Changing a nanobody against an anti-sigma factor antagonist

The target is an anti-sigma factor antagonist from an Acidobacteriota bacterium, or possibly one domain of it. The site is a largely helical surface where hydrophobic side chains lie among arginines.

Target sequence: MGLQISIRESADVTILDLQGKATIGVDGDLLSVQLKKLVAKGVRKLLLNLEDVTQLDSSGISAVVGTYVSLSRQGGSLKLLCPGGRVHDVLRVIRLADFIPTFENETQALASFRPQGYAAKP

Starting nanobody: QVQLVESGGGLVQAGDSLRLSCAASGLTVSTAGMGWFRQAPGREREFVASIVGNRPTIYGTDSVKGRFAISRDNAKNTMYLQMNSLKPEDTAVYYCAALARDSSGEWPLYWGQGTQVTVSS

Structure prediction before any mutation:
Amino acid sequence: MGLQISIRESADVTILDLQGKATIGVDGDLLSVQLKKLVAKGVRKLLLNLEDVTQLDSSGISAVVGTYVSLSRQGGSLKLLCPGGRVHDVLRVIRLADFIPTFENETQALASFRPQGYAAKP
Amino acid sequence: QVQLVESGGGLVQAGDSLRLSCAASGLTVSTAGMGWFRQAPGREREFVASIVGNRPTIYGTDSVKGRFAISRDNAKNTMYLQMNSLKPEDTAVYYCAALARDSSGEWPLYWGQGTQVTVSS
Repeated sequence: MGLQISIRESADVTILDLQGKATIGVDGDLLSVQLKKLVAKGVRKLLLNLEDVTQLDSSGISAVVGTYVSLSRQGGSLKLLCPGGRVHDVLRVIRLADFIPTFENETQALASFRPQGYAAKP
Repeated sequence: QVQLVESGGGLVQAGDSLRLSCAASGLTVSTAGMGWFRQAPGREREFVASIVGNRPTIYGTDSVKGRFAISRDNAKNTMYLQMNSLKPEDTAVYYCAALARDSSGEWPLYWGQGTQVTVSS
């Protein structure tokens, strides 16, 4: 069982729900391709939901970071939804949850994309 | 190999200004995600600000947000943190950090050695 990706929208925010493993190989390539496709289509506000991700290695991390940098260059933003668990602990240990805005719940994450809705962590 | 070298720290009085510099080699600051973190004694390292593309982001309390500004000089391959109206609570070691693409296409997070900022009342 690999990576499954579902796309939702809430106002002008695109939400990517990930389930399974975002690791080197076919699954990491799938994530990278989908993220690049969304950016190319003009998505500017992207919320990446990691709640159901069971494994995230350096390849998956690089797809996320590369998209964060790309969106930031284009005046957009990528933010993470990670309510807790093993993946959240990994992101915290390697300091990416401090660098990339990361939220515990969807309502807070969505509010952070509005001009007056300051993020708890940018 | 990537190196990030911070400078500009020191001992100052409350109300003073400092500008921190982060000189980079082995990466290009205009294409990297650049940021500042700080670590006060007995506390965990905390995010202060980042600049990616032309979009600066300042994190923290309202007092930090109105007093600090991040910028970069692409010609000198250097990032800056302008700190105004400094307070004793800003006392910390300040670290430069960078997200930069390596030759394998991955995006490791690089760190500098830090520069001490001490604000006396």

Every structure and binding outcome here is computed, with nothing measured in the lab. Residues are numbered sequentially along each chain, not by an antibody scheme. Each candidate is made from, and compared with, the best design so far, called the parent sequence.

Candidate 1. The binder takes phenylalanine in place of Tyr59 in CDR2, with isoleucine in place of Ala97 and lysine in place of Leu99 in CDR3. Tyr59 touches the target's Pro122, Ala97 its Phe99, and Leu99 its Val65, Tyr68 and Phe99. Should the binder carry all three, its predicted affinity falls sharply. No reliable complex emerges. Burying lysine's charge could be costly, but the changes cannot be judged separately.

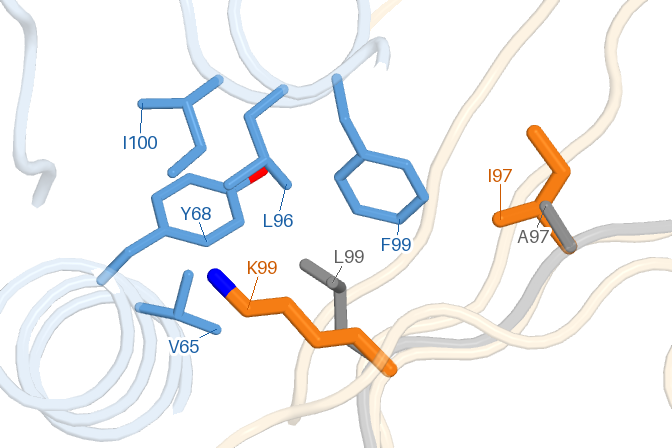
Lysine in place of Leu99 and isoleucine in place of Ala97, overlaid on the parent's pose near target Val65, Tyr68 and Phe99, with old side chains gray, new ones orange and target residues blue. Each close-up shows one of several predicted models, with close polar atoms joined by dashes; the discussion ignores those that don't recur across predictions.

Candidate 2. Glutamate goes in place of Trp107, a CDR3 residue that lies against the target's Ser62, Val65, Gly66 and Val69 and makes a backbone hydrogen bond to Ser62. Predicted binding: likely far worse than that of the parent sequence. The binder finds no dependable position, probably because a small charged group cannot cover this mostly nonpolar stretch of helix.

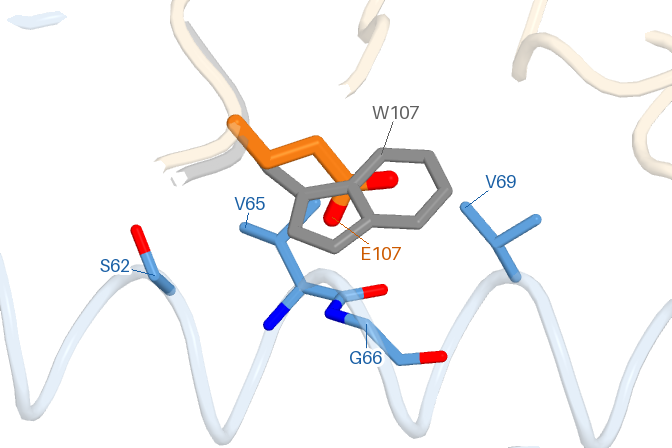
Glutamate in place of Trp107, overlaid on the parent's pose beside target Ser62, Val65, Gly66 and Val69.

Candidate 3. With phenylalanine in place of the same Trp107, the binder may well hold the target far less avidly, the model suggests. Its placement is again uncertain. Aromatic character alone seems insufficient: the flat patch around the target's Gly66 may need tryptophan's broader double ring.

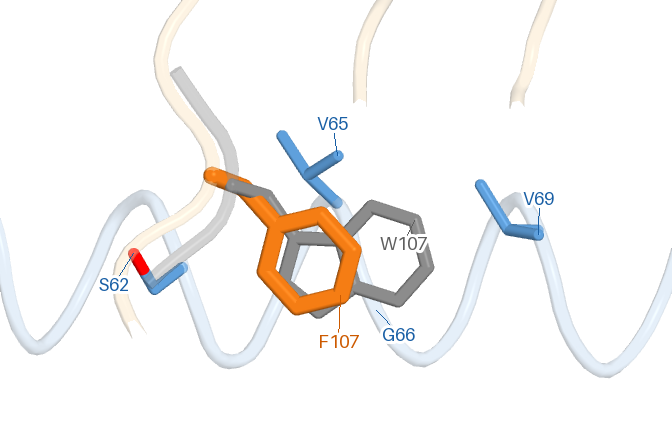
Phenylalanine in place of Trp107, on the parent's pose with target Ser62, Val65, Gly66 and Val69.

Candidate 4. Glutamine, polar but uncharged, goes in place of Trp107 over that helix. Predicted binding after this change: greatly reduced, tentatively. There is no trustworthy pose. Since charged, aromatic and neutral polar replacements all fare badly, the common loss is probably tryptophan's size and shape.

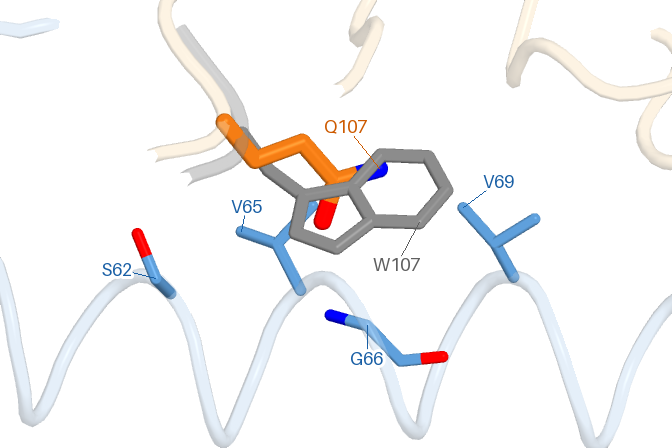
Glutamine in place of Trp107, on the parent's pose next to target Ser62, Val65, Gly66 and Val69.

Candidate 5. The binder's Gly53, in CDR2, only grazes the target's Arg73. In this model, glutamine in place of Gly53 appears to leave the binder much worse at binding. The complex is too uncertain to assign contacts. Glycine may allow a close approach or a backbone turn that a side chain prevents.

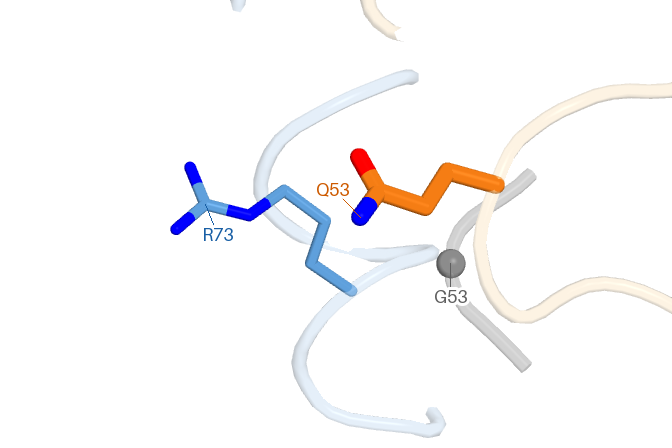
Glutamine in place of Gly53, with target Arg73.

Candidate 6. Arg55, in the binder's CDR2, rests on the target's Gly75 and hydrogen-bonds to its backbone. Should the binder carry leucine in place of Arg55, its affinity is expected to drop steeply. No convincing arrangement is found. Leucine's side chain cannot donate a hydrogen bond, which presumably matters beside an exposed loop backbone.

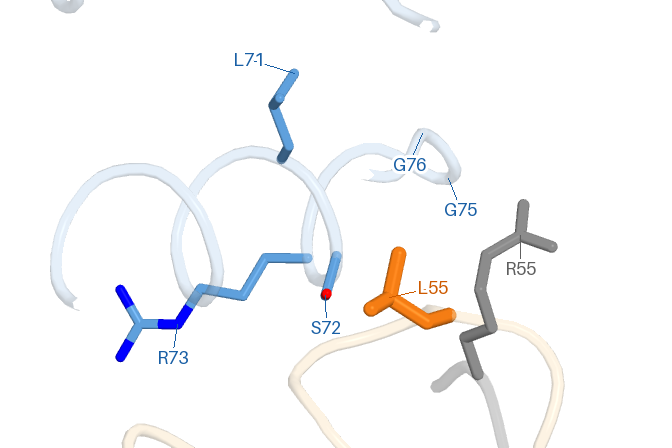
Leucine in place of Arg55, overlaid on the parent's pose near target Ser72, Arg73, Gly75 and Gly76.

Candidate 7. Lysine goes in place of Leu109, a CDR3 residue that sits against the target's Phe99. Computed binding: likely far weaker than the parent's. The model cannot place the binder reliably. A positive charge probably suits neither that aromatic ring nor the target's nearby Arg95.

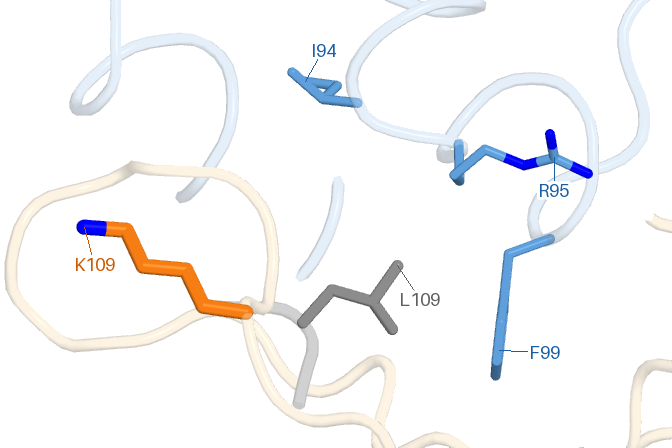
Lysine in place of Leu109, on the parent's pose with target Ile94, Arg95 and Phe99.

Candidate 8. The binder's Gly35, in CDR1, makes slight contact with the target's Phe99. With proline in place of Gly35, the modelled binder may well attach far less tightly. No clear pose remains. Proline adds bulk and removes a backbone hydrogen-bond donor, so it could crowd the interface or distort the nanobody itself.

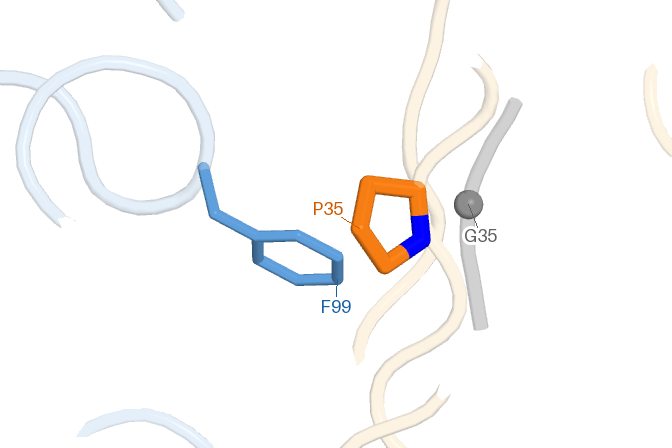
Proline in place of Gly35, on the parent's pose beside target Phe99.

Candidate 9. Glutamate goes in place of Gly33, a CDR1 residue that brushes the target's Val69 and Phe99. Expected binding after this change: sharply reduced, tentatively. The binder's position is unresolved, plausibly because a charged side chain is forced into a narrow hydrophobic space.

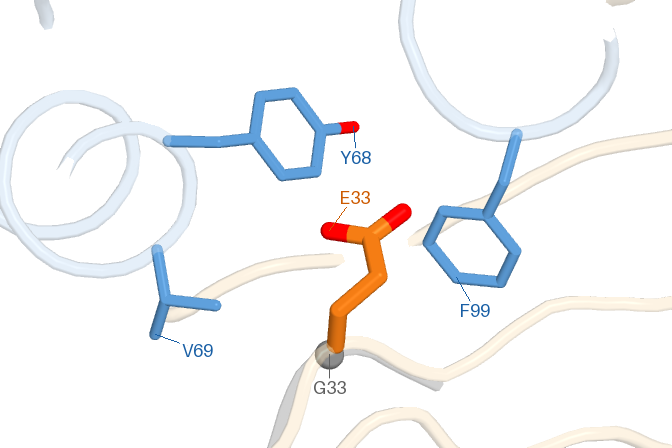
Glutamate in place of Gly33, on the parent's pose near target Tyr68, Val69 and Phe99.

Candidate 10. The binder takes asparagine in place of Thr31 in CDR1, alanine in place of Val52 in CDR2, and glycine in place of Glu106 in CDR3. Thr31 touches the target's Arg73, Val52 meets its Tyr68, Val69 and Ser72, and Glu106 hydrogen-bonds to its Ser58. In this model, the trio appears to leave binding far poorer. No credible complex forms. Lost packing or the lost hydrogen bond might contribute, but no single change can be blamed.

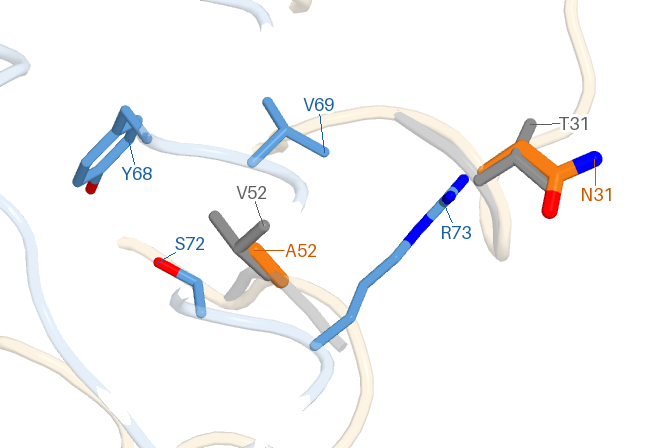
Alanine in place of Val52 and asparagine in place of Thr31, on the parent's pose with target Tyr68, Val69, Ser72 and Arg73.

Candidate 11. Arg101, in the binder's CDR3, has no lasting contact with the target. Should the binder carry glutamate in place of Arg101, its predicted affinity rises greatly. Glutamate makes no lasting contact either, so contacts do not explain the gain. The charge reversal might ease repulsion from the target's arginines or favor a useful loop shape. This candidate becomes the parent sequence.

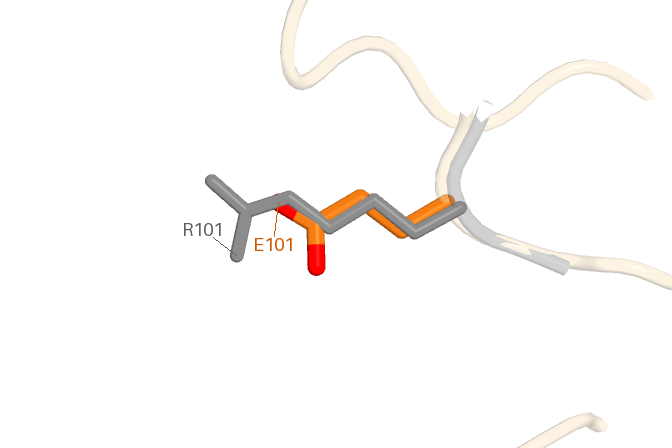
Glutamate in place of Arg101, with no target residue close enough to draw.

Candidate 12. Arginine goes in place of the binder's Leu109, which now touches both Arg95 and Phe99 of the target. Predicted binding: likely far below that of the new parent. As with lysine, no dependable pose is found, suggesting that this spot suits a hydrophobic side chain better than a positive one.

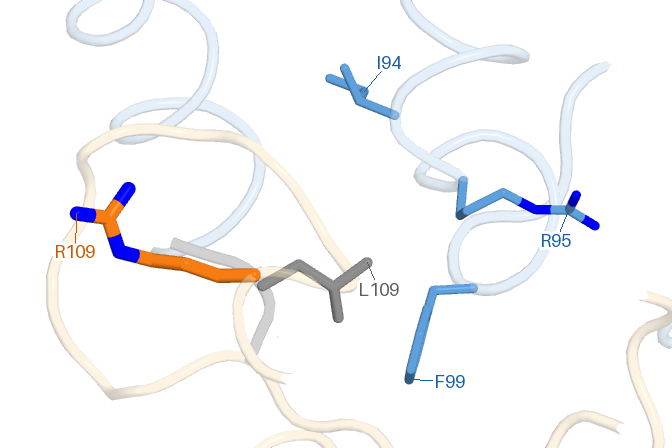
Arginine in place of Leu109, overlaid on the parent's pose near target Ile94, Arg95 and Phe99.

Candidate 13. The binder's Val52 nestles against the target's Tyr68, Val69 and Ser72. With serine in place of Val52, the binder may well bind far less avidly in the model. Its placement becomes uncertain. Serine, like the alanine in candidate 10, is smaller than valine and probably leaves this helical surface poorly covered.

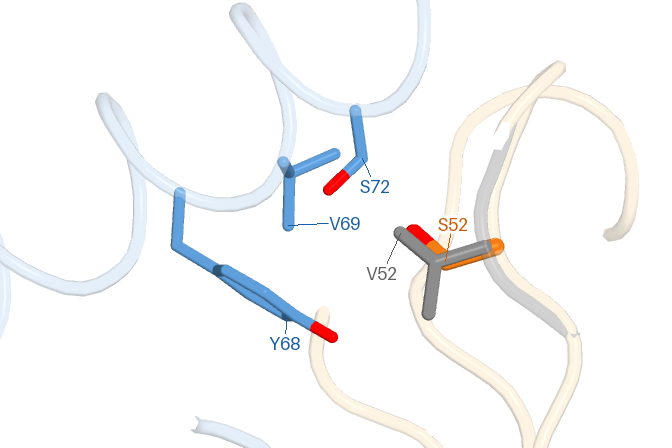
Serine in place of Val52, on the parent's pose with target Tyr68, Val69 and Ser72.

Candidate 14. Valine goes in place of Ile58, a CDR2 residue in glancing contact with the target's Tyr68. Computed binding after this change: about the same, tentatively. Valine has no persistent contact, and the binder's Arg55 loses a hydrogen bond to the target's Ser77. Neither interaction seems essential, and the parent sequence keeps Ile58.

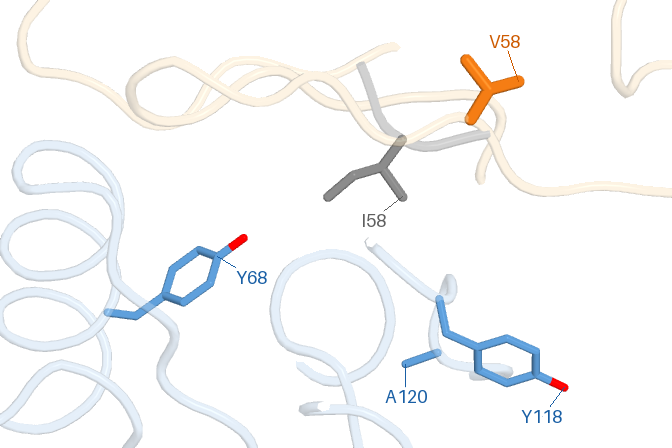
Valine in place of Ile58, with target Tyr68, Tyr118 and Ala120.

Candidate 15. The binder's Gly53 now skims the target's Ser72 and Arg73. In this model, asparagine in place of Gly53 appears to leave the binder much worse at binding. Asparagine touches the target's Ser72 and hydrogen-bonds to its Val69 backbone. The binder's Ser50 gains a hydrogen bond to the target's Asp98 backbone, and its Ile58 meets the target's Phe99 and Ile100. However, the binder's Val52 leaves Val69 and Ser72, and its Arg45 loses a backbone hydrogen bond to the target's Arg95. Given the glutamine result, a side chain here probably displaces the binder, at a cost the new contacts do not repay.

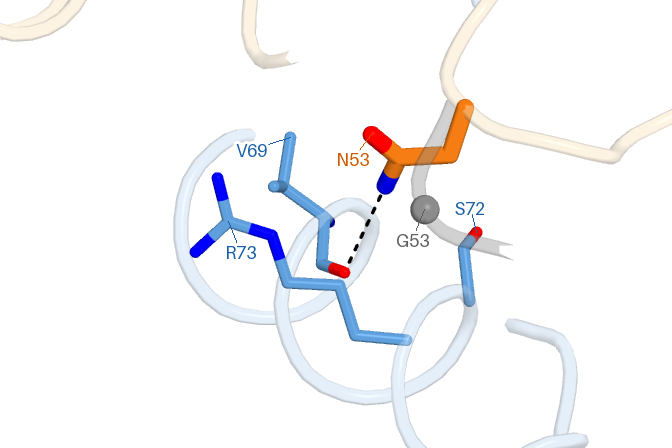
Asparagine in place of Gly53, with target Val69, Ser72 and Arg73.

Candidate 16. Thr57, in the binder's CDR2, has no stable target contact in the current parent. Should the binder carry arginine in place of Thr57, its affinity is predicted to rise. Arginine lightly touches the target's Tyr68, Phe99 and Pro101. Its longer reach may help, although such faint contacts are only a partial explanation. The change joins Glu101 in the parent sequence.

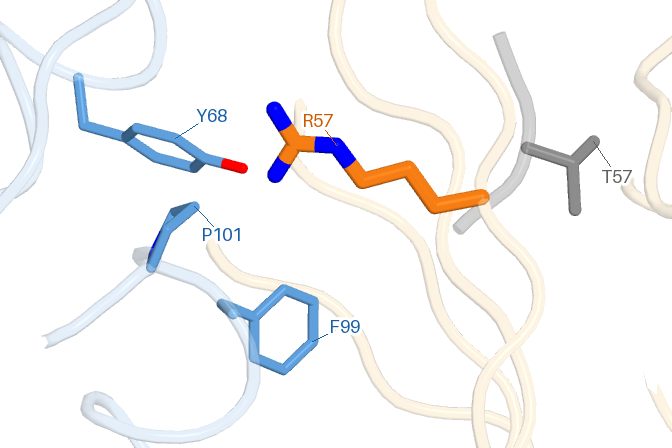
Arginine in place of Thr57, with target Tyr68, Phe99 and Pro101.

Candidate 17. The binder takes aspartate in place of Thr31, valine in place of Pro56 in CDR2, and histidine in place of Pro108 in CDR3. Thr31 lies against the target's Arg73, while neither proline has a regular contact. Predicted binding: likely better than the parent's. Asp31 keeps the contact with Arg73 and adds a salt bridge; Val56 and His108 make no regular contacts. Elsewhere, the binder's Glu44 gains salt bridges to the target's Arg92 and Arg95, and its Leu99 meets the target's Tyr68. The binder's Val52 loses Tyr68, and its Arg55 loses the hydrogen bond to Ser77. Charge pairing is a plausible reason for the gain, but no change is tested alone. All three are kept.

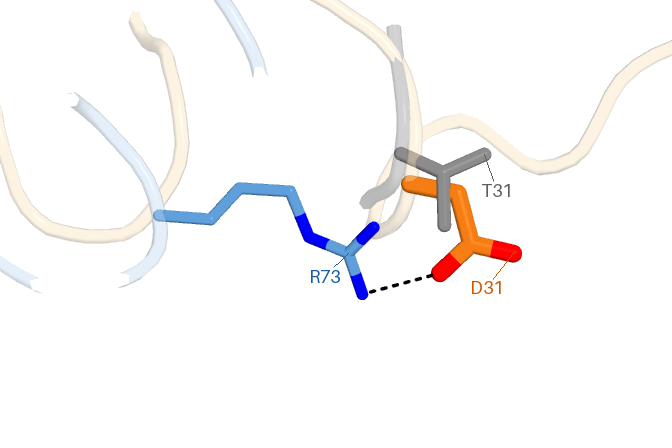
Aspartate in place of Thr31, with target Arg73.

Candidate 17 is the best design overall, carrying Asp31, Val56, Arg57, Glu101 and His108. Its modelled interface is confident, and its predicted binding is far better than the starting nanobody's.

Final sequence: QVQLVESGGGLVQAGDSLRLSCAASGLTVSDAGMGWFRQAPGREREFVASIVGNRVRIYGTDSVKGRFAISRDNAKNTMYLQMNSLKPEDTAVYYCAALAEDSSGEWHLYWGQGTQVTVSS

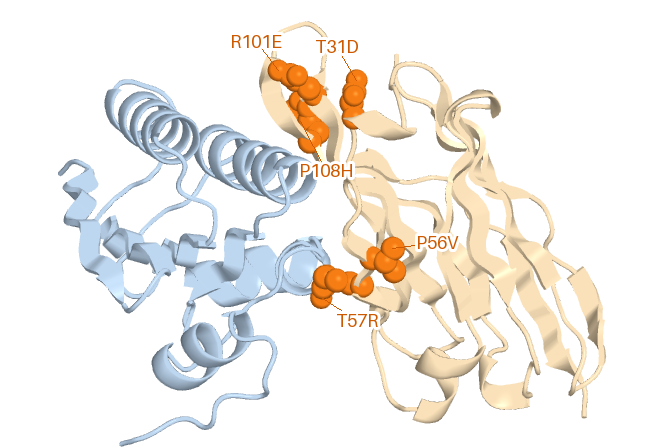
The whole final complex, with the target pale blue, the binder pale orange and side chains that differ from the start as orange spheres.

The predictions favor a binder that covers the target's Val65, Tyr68, Val69 and Phe99 with hydrophobic side chains. That means tryptophan at binder position 107, valine at 52 and leucine at 99 and 109, with framework Phe37 and Phe47 also meeting the target's Phe99.

Around this core, the predictions favor acidic residues facing the target's arginines: Asp31 toward Arg73, and Glu44 toward Arg92 and Arg95. The binder's arginines reach the target's backbone in the final model, Arg55 at Gly75 and Gly76, and Arg57 at Phe99. Glutamate at binder position 101 brings the largest predicted gain despite lacking a lasting contact.

The predictions argue against shrinking the binder's Trp107 or Val52, putting leucine at 55, placing positive charge at 109, or replacing the glycines at 33, 35 and 53 with bulkier residues, even where that creates a new hydrogen bond.